The target was small ribosomal subunit protein bS20, a component of the bacterial ribosome. The site lay on its helices and combined charged side chains, many of them basic, with a few nonpolar ones. The binder was a nanobody, numbered sequentially along its chain.

Target sequence: MATHRSAEKRDRQNKKRRARNAAVKSQTKTEIKKVLAAVESKDGESSERALKAAVRVIKKAASKGVYHKNNASRKVSRLTRKVAALKKA

Starting nanobody: QVQLVESGGGLVQAGGSLRLSCAASGSVSSVLLYGWYRQAPGKERELVAAIDDEGTRTYYADSVKGRFTISRDNAKNTVYLQMNSLKPEDTAVYYCAAIDDDDLEYYWGQGTQVTVSS

Here is the predicted structure of the unmutated complex.
């Protein structure tokens, strides 16, 4: 009897955690899309602003455990490179 | 890894229309954006239109606004480019591209030729 109720509680907690992580991932994707759109429009000012916002959100997501630290660093590095390439062109 | 296959290119007279298709397969659930790019001889590849993974955000190059429409059919994992009021300067190889959320790399199709005669 206790094992059955414990499984139900654990299932509800897992669903809540998955929903929070999905929301954090969705926010992160939104900020990344803003960087990519600004770079494609060749808008250096907008790209730099969008990059700052995306870096904050990516690092926050990593601190919450949504992304592994190495994954978050790779996303930041790749986005930074894309914005830097725009300025040199 | 996402794989992309374009179709629908061809020869058309100025003022005509074509619809390009891009069938996506493989790791489609991790795609962040789809785009149509084009490259004319002697020119750099340029973004023509883009659509996000939710289908709610679109982008168009100024040169094609009001003439081209990007859309998606999620059930078929297919991205379309409806090209209306075609001009000779739209002549190019058109490429479908996807950027993956996991690695932020661009994945490209093989290209389909669009030729607009005057």

All structures and binding effects described here, however plausible, were computed rather than measured.

One stretch of the site ran from Lys29 to Ser41 of the target and was met mainly by the nanobody's CDR1, CDR2 and framework. The other, comprising Lys75, Arg78, Leu79 and Lys82, was met by CDR3. Each round was compared with the baseline, the best design up to that point, and mutations always refer to the binder.

In round 1, D101S appeared to leave the binder worse at binding in the model. Asp101, in CDR3, had formed a salt bridge and a backbone hydrogen bond with target Lys75. The serine variant could not be placed reliably, so the cause remained unclear, and the starting design stayed as the baseline.

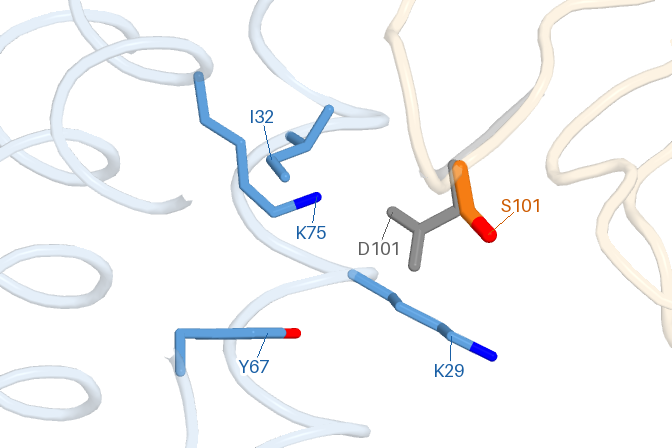
D101S near target Lys29 and Lys75, with the old side chain in gray, the new one in orange and target residues in blue. Dashes in these pictures mark polar contacts in a single prediction; the text counts only contacts that most of the models share.

With L32Y, in round 2, predicted binding weakened sharply. Leu32 of CDR1 had rested against target Lys29, Ile32 and Lys33, where the lysines' hydrocarbon stems offer a nonpolar surface. No dependable complex emerged with tyrosine, whose larger, polar-tipped ring may have fitted poorly there.

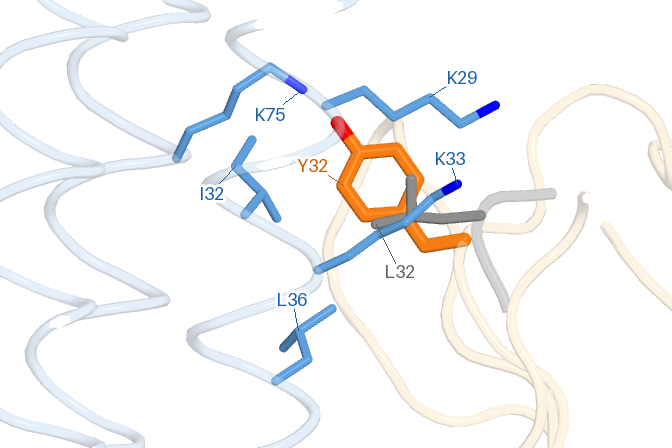
L32Y with target Lys29, Ile32, Lys33 and Leu36.

As a result of L32I+Y59R+D101A, in round 3, predicted affinity was neither gained nor lost. The new isoleucine kept contact with target Lys29 and Lys33 but not Ile32. In CDR2, where Tyr59 had only grazed target Ser41, arginine hydrogen-bonded to it and lay against Glu40. Ala101 lost the salt bridge to target Lys75 but kept the backbone hydrogen bond. Gains and losses may have cancelled, and the baseline was unchanged.

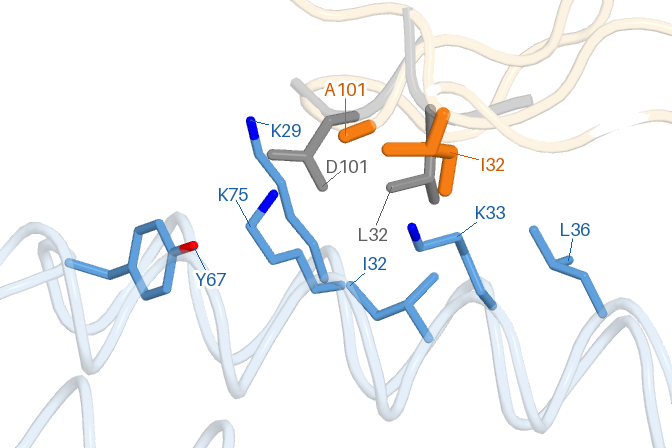
L32I and D101A with target Lys29, Ile32, Lys33 and Lys75.

Once Y59I was made, in round 4, the binder was predicted to grip the target more tightly than the baseline did. Isoleucine settled against target Ala37 and Glu40, although binder Leu33 lost its packing with target Leu36. A compact aliphatic side chain probably suited this surface better than the loosely engaged tyrosine. Y59I was carried forward.

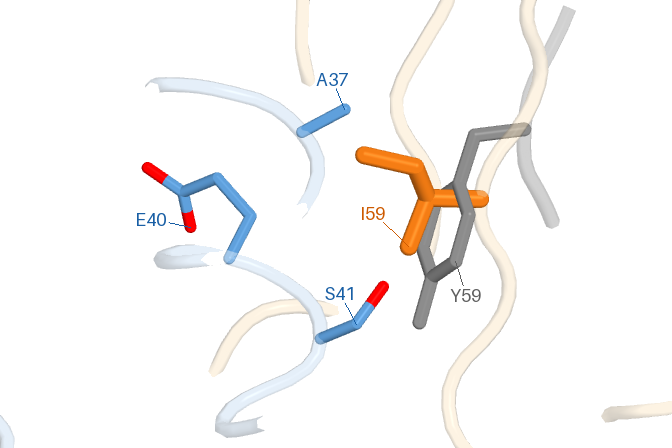
Y59I with target Ala37, Glu40 and Ser41.

D52E, in round 5, appeared inconsequential for predicted binding. Like the CDR2 aspartate it replaced, glutamate lay against target Lys33, but it made no salt bridge. That ion pair seemed dispensable, perhaps because binder Asp53 also paired with the lysine. Asp52 was retained.

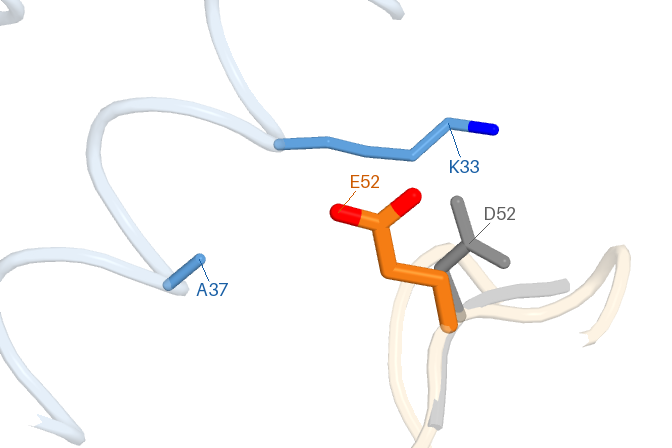
D52E with target Lys33 and Ala37.

In round 6, L33R left the modelled binder better at binding. Leu33 of CDR1 had only brushed target Leu36 and Glu40, whereas arginine extended along Leu36, Ala37 and Glu40 and formed a salt bridge with Glu40. Its long stem and charged tip apparently matched a nonpolar patch ending in an acid. The gain came despite the loss of binder Tyr37's hydrogen bond to Glu40 and binder Asp52's salt bridge to Lys33. L33R joined the baseline.

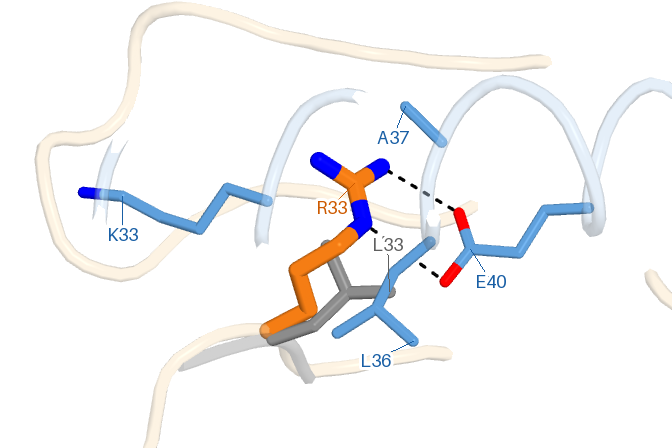
L33R with target Leu36, Ala37 and Glu40.

With R33M+I59W+L104V, in round 7, computed binding fell steeply. Met33 reached target Leu36 but gave up Ala37 and the salt bridge to Glu40. Trp59 lay against target Ala37, which Ile59 by then touched only lightly. In CDR3, the shorter Val104 kept target Lys75 and Leu79 but lost Arg78. New polar contacts from binder Asp102 to target Asn71 and from binder Asp103 to target Arg74 did not compensate, and no single mutation could be blamed.

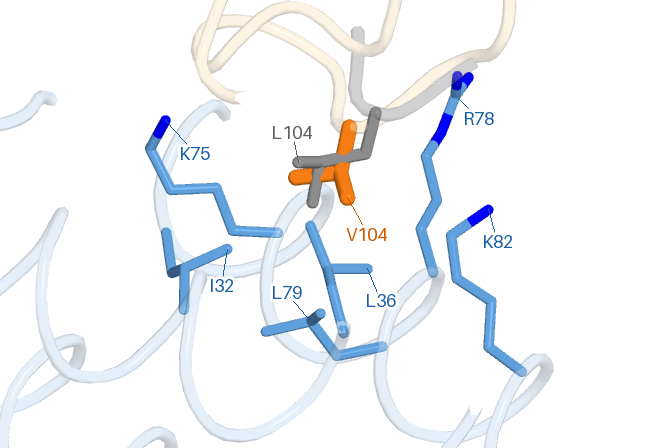
L104V with target Lys75, Arg78, Leu79 and Lys82.

As a result of L104N, in round 8, much predicted affinity was lost. Leu104 had nestled among target Lys75, Arg78 and Leu79, with a backbone hydrogen bond to Lys82. Asparagine preserved that bond and the Arg78 contact but left Lys75 and Leu79. Because it is similar in size to leucine but polar, the result suggested that nonpolar packing mattered here.

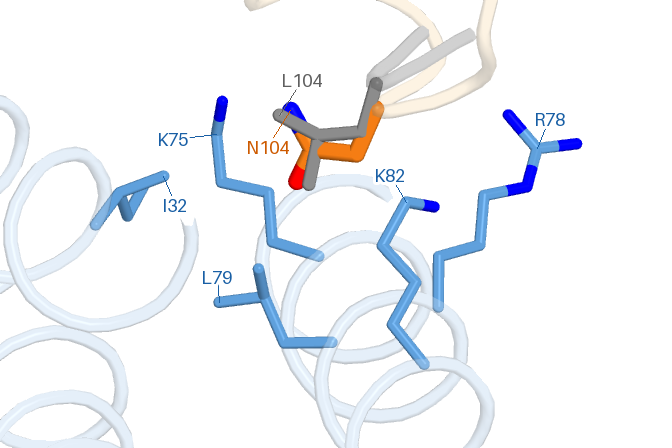
L104N with target Lys75, Arg78, Leu79 and Lys82.

Once D53E+T56S+D100L was introduced, in round 9, the binder was expected to hold the target more firmly than the baseline did. In CDR2, Glu53 kept the aspartate's salt bridge to target Lys33 and, being longer, also packed against it. Position 56 in CDR2 and position 100 in CDR3 made no persistent target contact before or after. The added packing offered one explanation, but indirect effects of the other mutations could not be excluded. All three were carried forward.

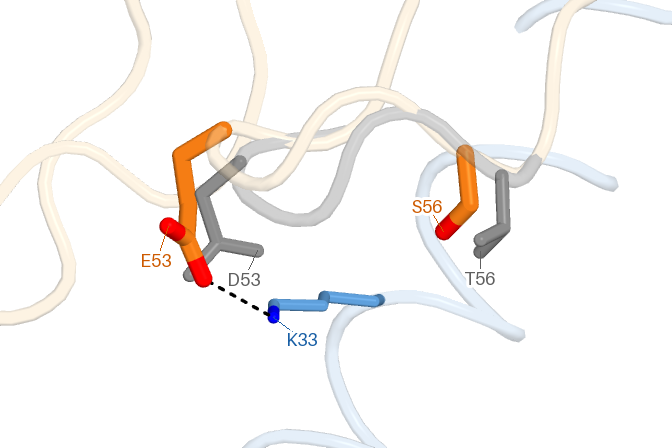
D53E and T56S with target Lys33.

R33F+E54I+Y106F, in round 10, appeared strongly detrimental to predicted binding. Phe33 lay against target Lys33 and Leu36 but lost Ala37 and the salt bridge to Glu40. Ile54, in CDR2, could not maintain glutamate's salt bridge to target Lys33, while CDR3 position 106 remained marginal. Binder Tyr37 and Asp52 regained their earlier polar contacts, but binder Arg57 left target Ala37. The ion pairs removed at positions 33 and 54 plausibly contributed, though their effects were not separated.

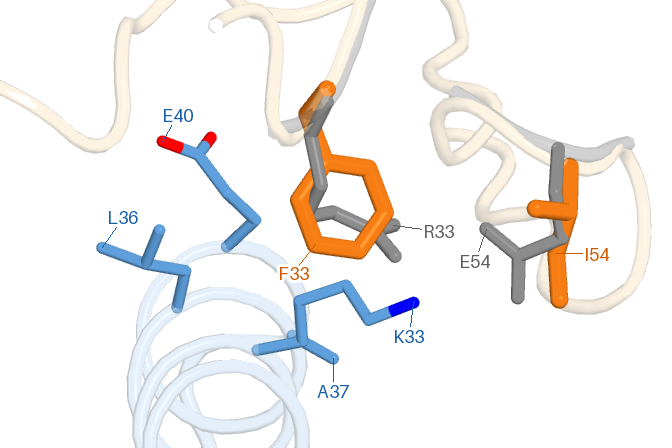
R33F and E54I with target Lys33, Leu36, Ala37 and Glu40.

In round 11, L104S+E105Q+Y106N left the binder far worse at binding in the model. These CDR3 mutations removed the packing side chain of Leu104, the charge with which Glu105 paired with target Arg78, and the lightly engaged ring of Tyr106. The resulting pose was too uncertain to interpret, although a penalty for polar Ser104 would agree with round 8.

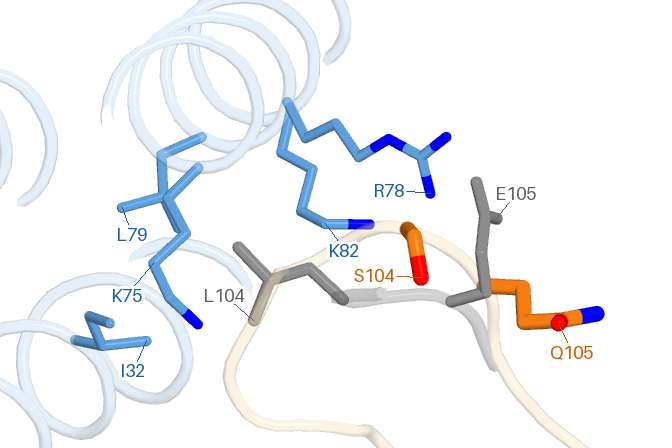
L104S and E105Q, laid onto the baseline pose, with target Lys75, Arg78, Leu79 and Lys82.

With A50G+D101E+L104P, in round 12, predicted binding weakened greatly. CDR2 position 50 still only skimmed target Glu40. Glu101 shifted its salt bridge from target Lys75 to Lys29 and hydrogen-bonded to Tyr67, while Pro104 lost its packing with Lys75 and Leu79. Binder Asp102 and Asp103 gained salt bridges to target Lys75 and Arg78, respectively, but Arg78 lost its bridge to Glu105 and its backbone bond to Asp103, and binder Glu53 stopped packing against Lys33. Rearranged ion pairs apparently could not replace the lost contacts.

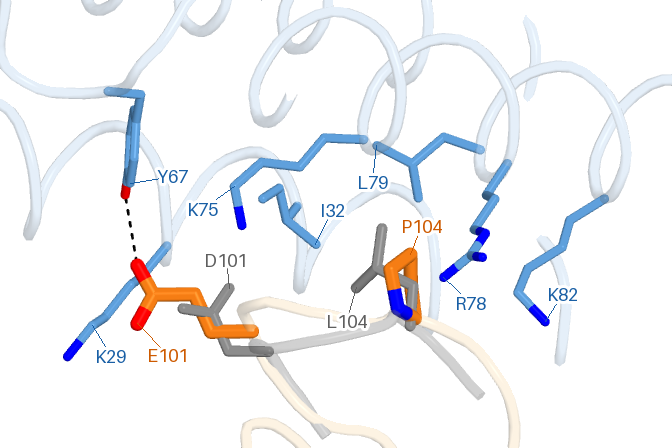
L104P and D101E with target Lys29, Tyr67, Lys75, Arg78 and Leu79.

As a result of A50F+D101E+E105F, in round 13, computed affinity dropped substantially, and no trustworthy pose was obtained. Phe50 added bulk near target Glu40, Glu101 lengthened the partner of target Lys75, and Phe105 removed the acid facing target Arg78. Any of these could have contributed.

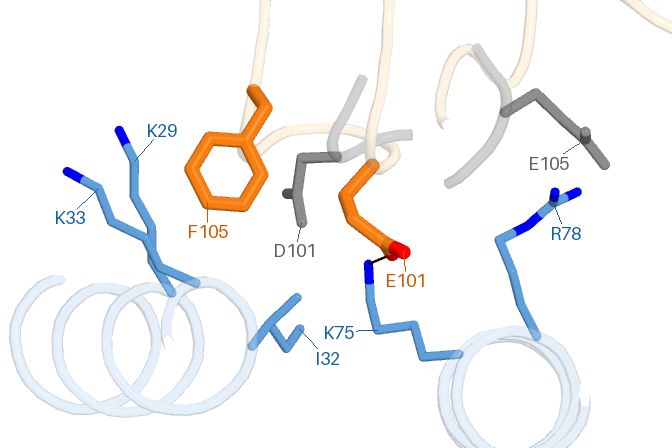
D101E and E105F with target Lys29, Lys75 and Arg78.

Once L32E was made, in round 14, the predicted grip was much looser than the baseline's. Binder Leu32 by then contacted target Leu36 as well as Lys29, Ile32 and Lys33. The variant had no well-defined placement, suggesting that nearby lysines did not make this nonpolar seat suitable for an acid.

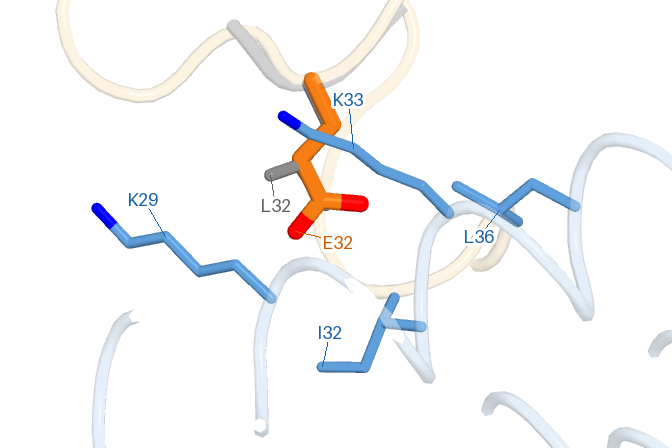
L32E, laid onto the baseline pose, with target Lys29, Ile32, Lys33 and Leu36.

R33S, in round 15, appeared highly detrimental to modelled binding. Serine made no lasting target contact, forfeiting arginine's packing along Leu36, Ala37 and Glu40 and its salt bridge. Binder Glu54 and Arg57 also lost their contacts with target Lys33 and Ala37, respectively, and a hydrogen bond from binder Tyr106 to Glu40 did not make up the difference. This single mutation supported a need for reach and probably positive charge at position 33.

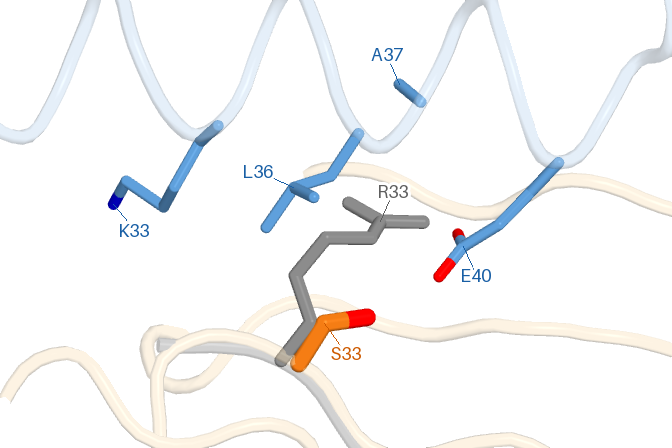
R33S with target Lys33, Leu36, Ala37 and Glu40.

In round 16, L32D appeared to leave the binder much worse at binding, with no reliable pose in the model. As with glutamate, replacing leucine with a charged group beside target Ile32 and Leu36 probably sacrificed hydrophobic packing.

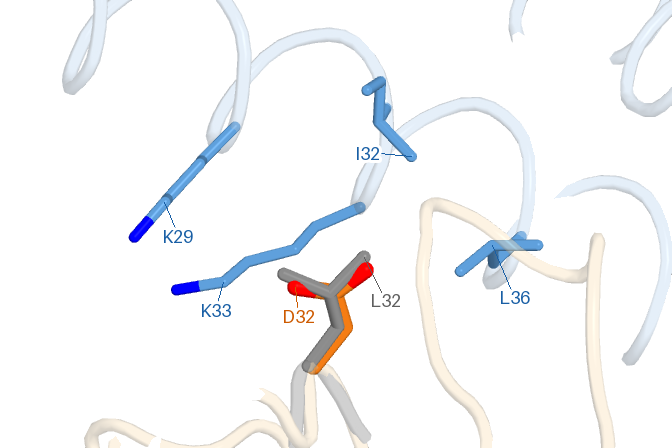
L32D, laid onto the baseline pose, with target Lys29, Ile32, Lys33 and Leu36.

With D101I, in round 17, predicted binding held steady. Isoleucine lost aspartate's contact with target Lys29 and its salt bridge to Lys75, but packed against Lys75 and kept the backbone hydrogen bond. The charge therefore seemed replaceable, and its loss alone could not explain the serine result in round 1. Asp101 was retained.

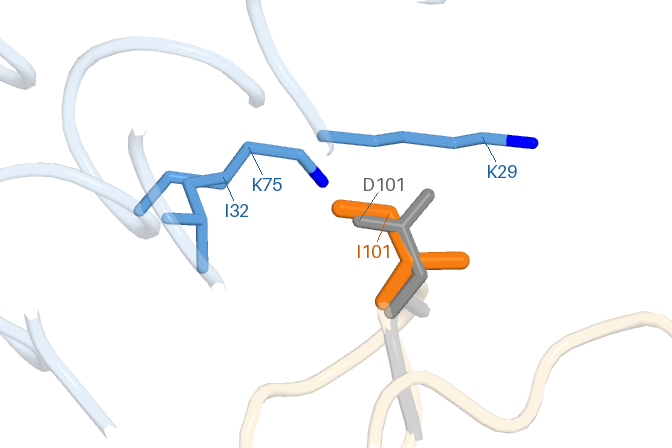
D101I with target Lys29, Ile32 and Lys75.

The best design overall was that of round 9, carrying L33R+D53E+T56S+Y59I+D100L. It was predicted to bind far better than the starting nanobody, with a confidently modelled interface.

Final nanobody: QVQLVESGGGLVQAGGSLRLSCAASGSVSSVLRYGWYRQAPGKERELVAAIDEEGSRTIYADSVKGRFTISRDNAKNTVYLQMNSLKPEDTAVYYCAAILDDDLEYYWGQGTQVTVSS

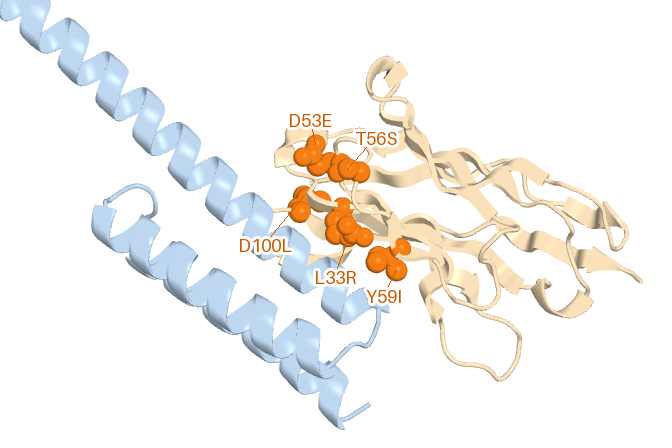
The final complex, with the target in pale blue, the binder in pale orange and side chains that differ from the start as orange spheres.

Taken together, the predictions favored an interface carried by binder positions 32, 33 and 104. Leucine suited position 32, against target Lys29, Ile32, Lys33 and Leu36, and position 104, among target Lys75, Arg78 and Leu79. Arginine suited position 33, where it crossed target Leu36 and Ala37 to pair with Glu40. Isoleucine was preferred to tyrosine at position 59. Acids at binder positions 53 and 54 engaged target Lys33, and one at 105 engaged Arg78, although their individual contributions were not isolated. Position 101 accepted aspartate or isoleucine, each keeping the backbone bond to target Lys75, but not serine. The predictions argued against tyrosine or acids at position 32, polar or shorter replacements at 104, and loss of the long, basic side chain at 33. Although the site was rich in positive charge, it appeared to need nonpolar packing at its core, which added ion pairs did not replace.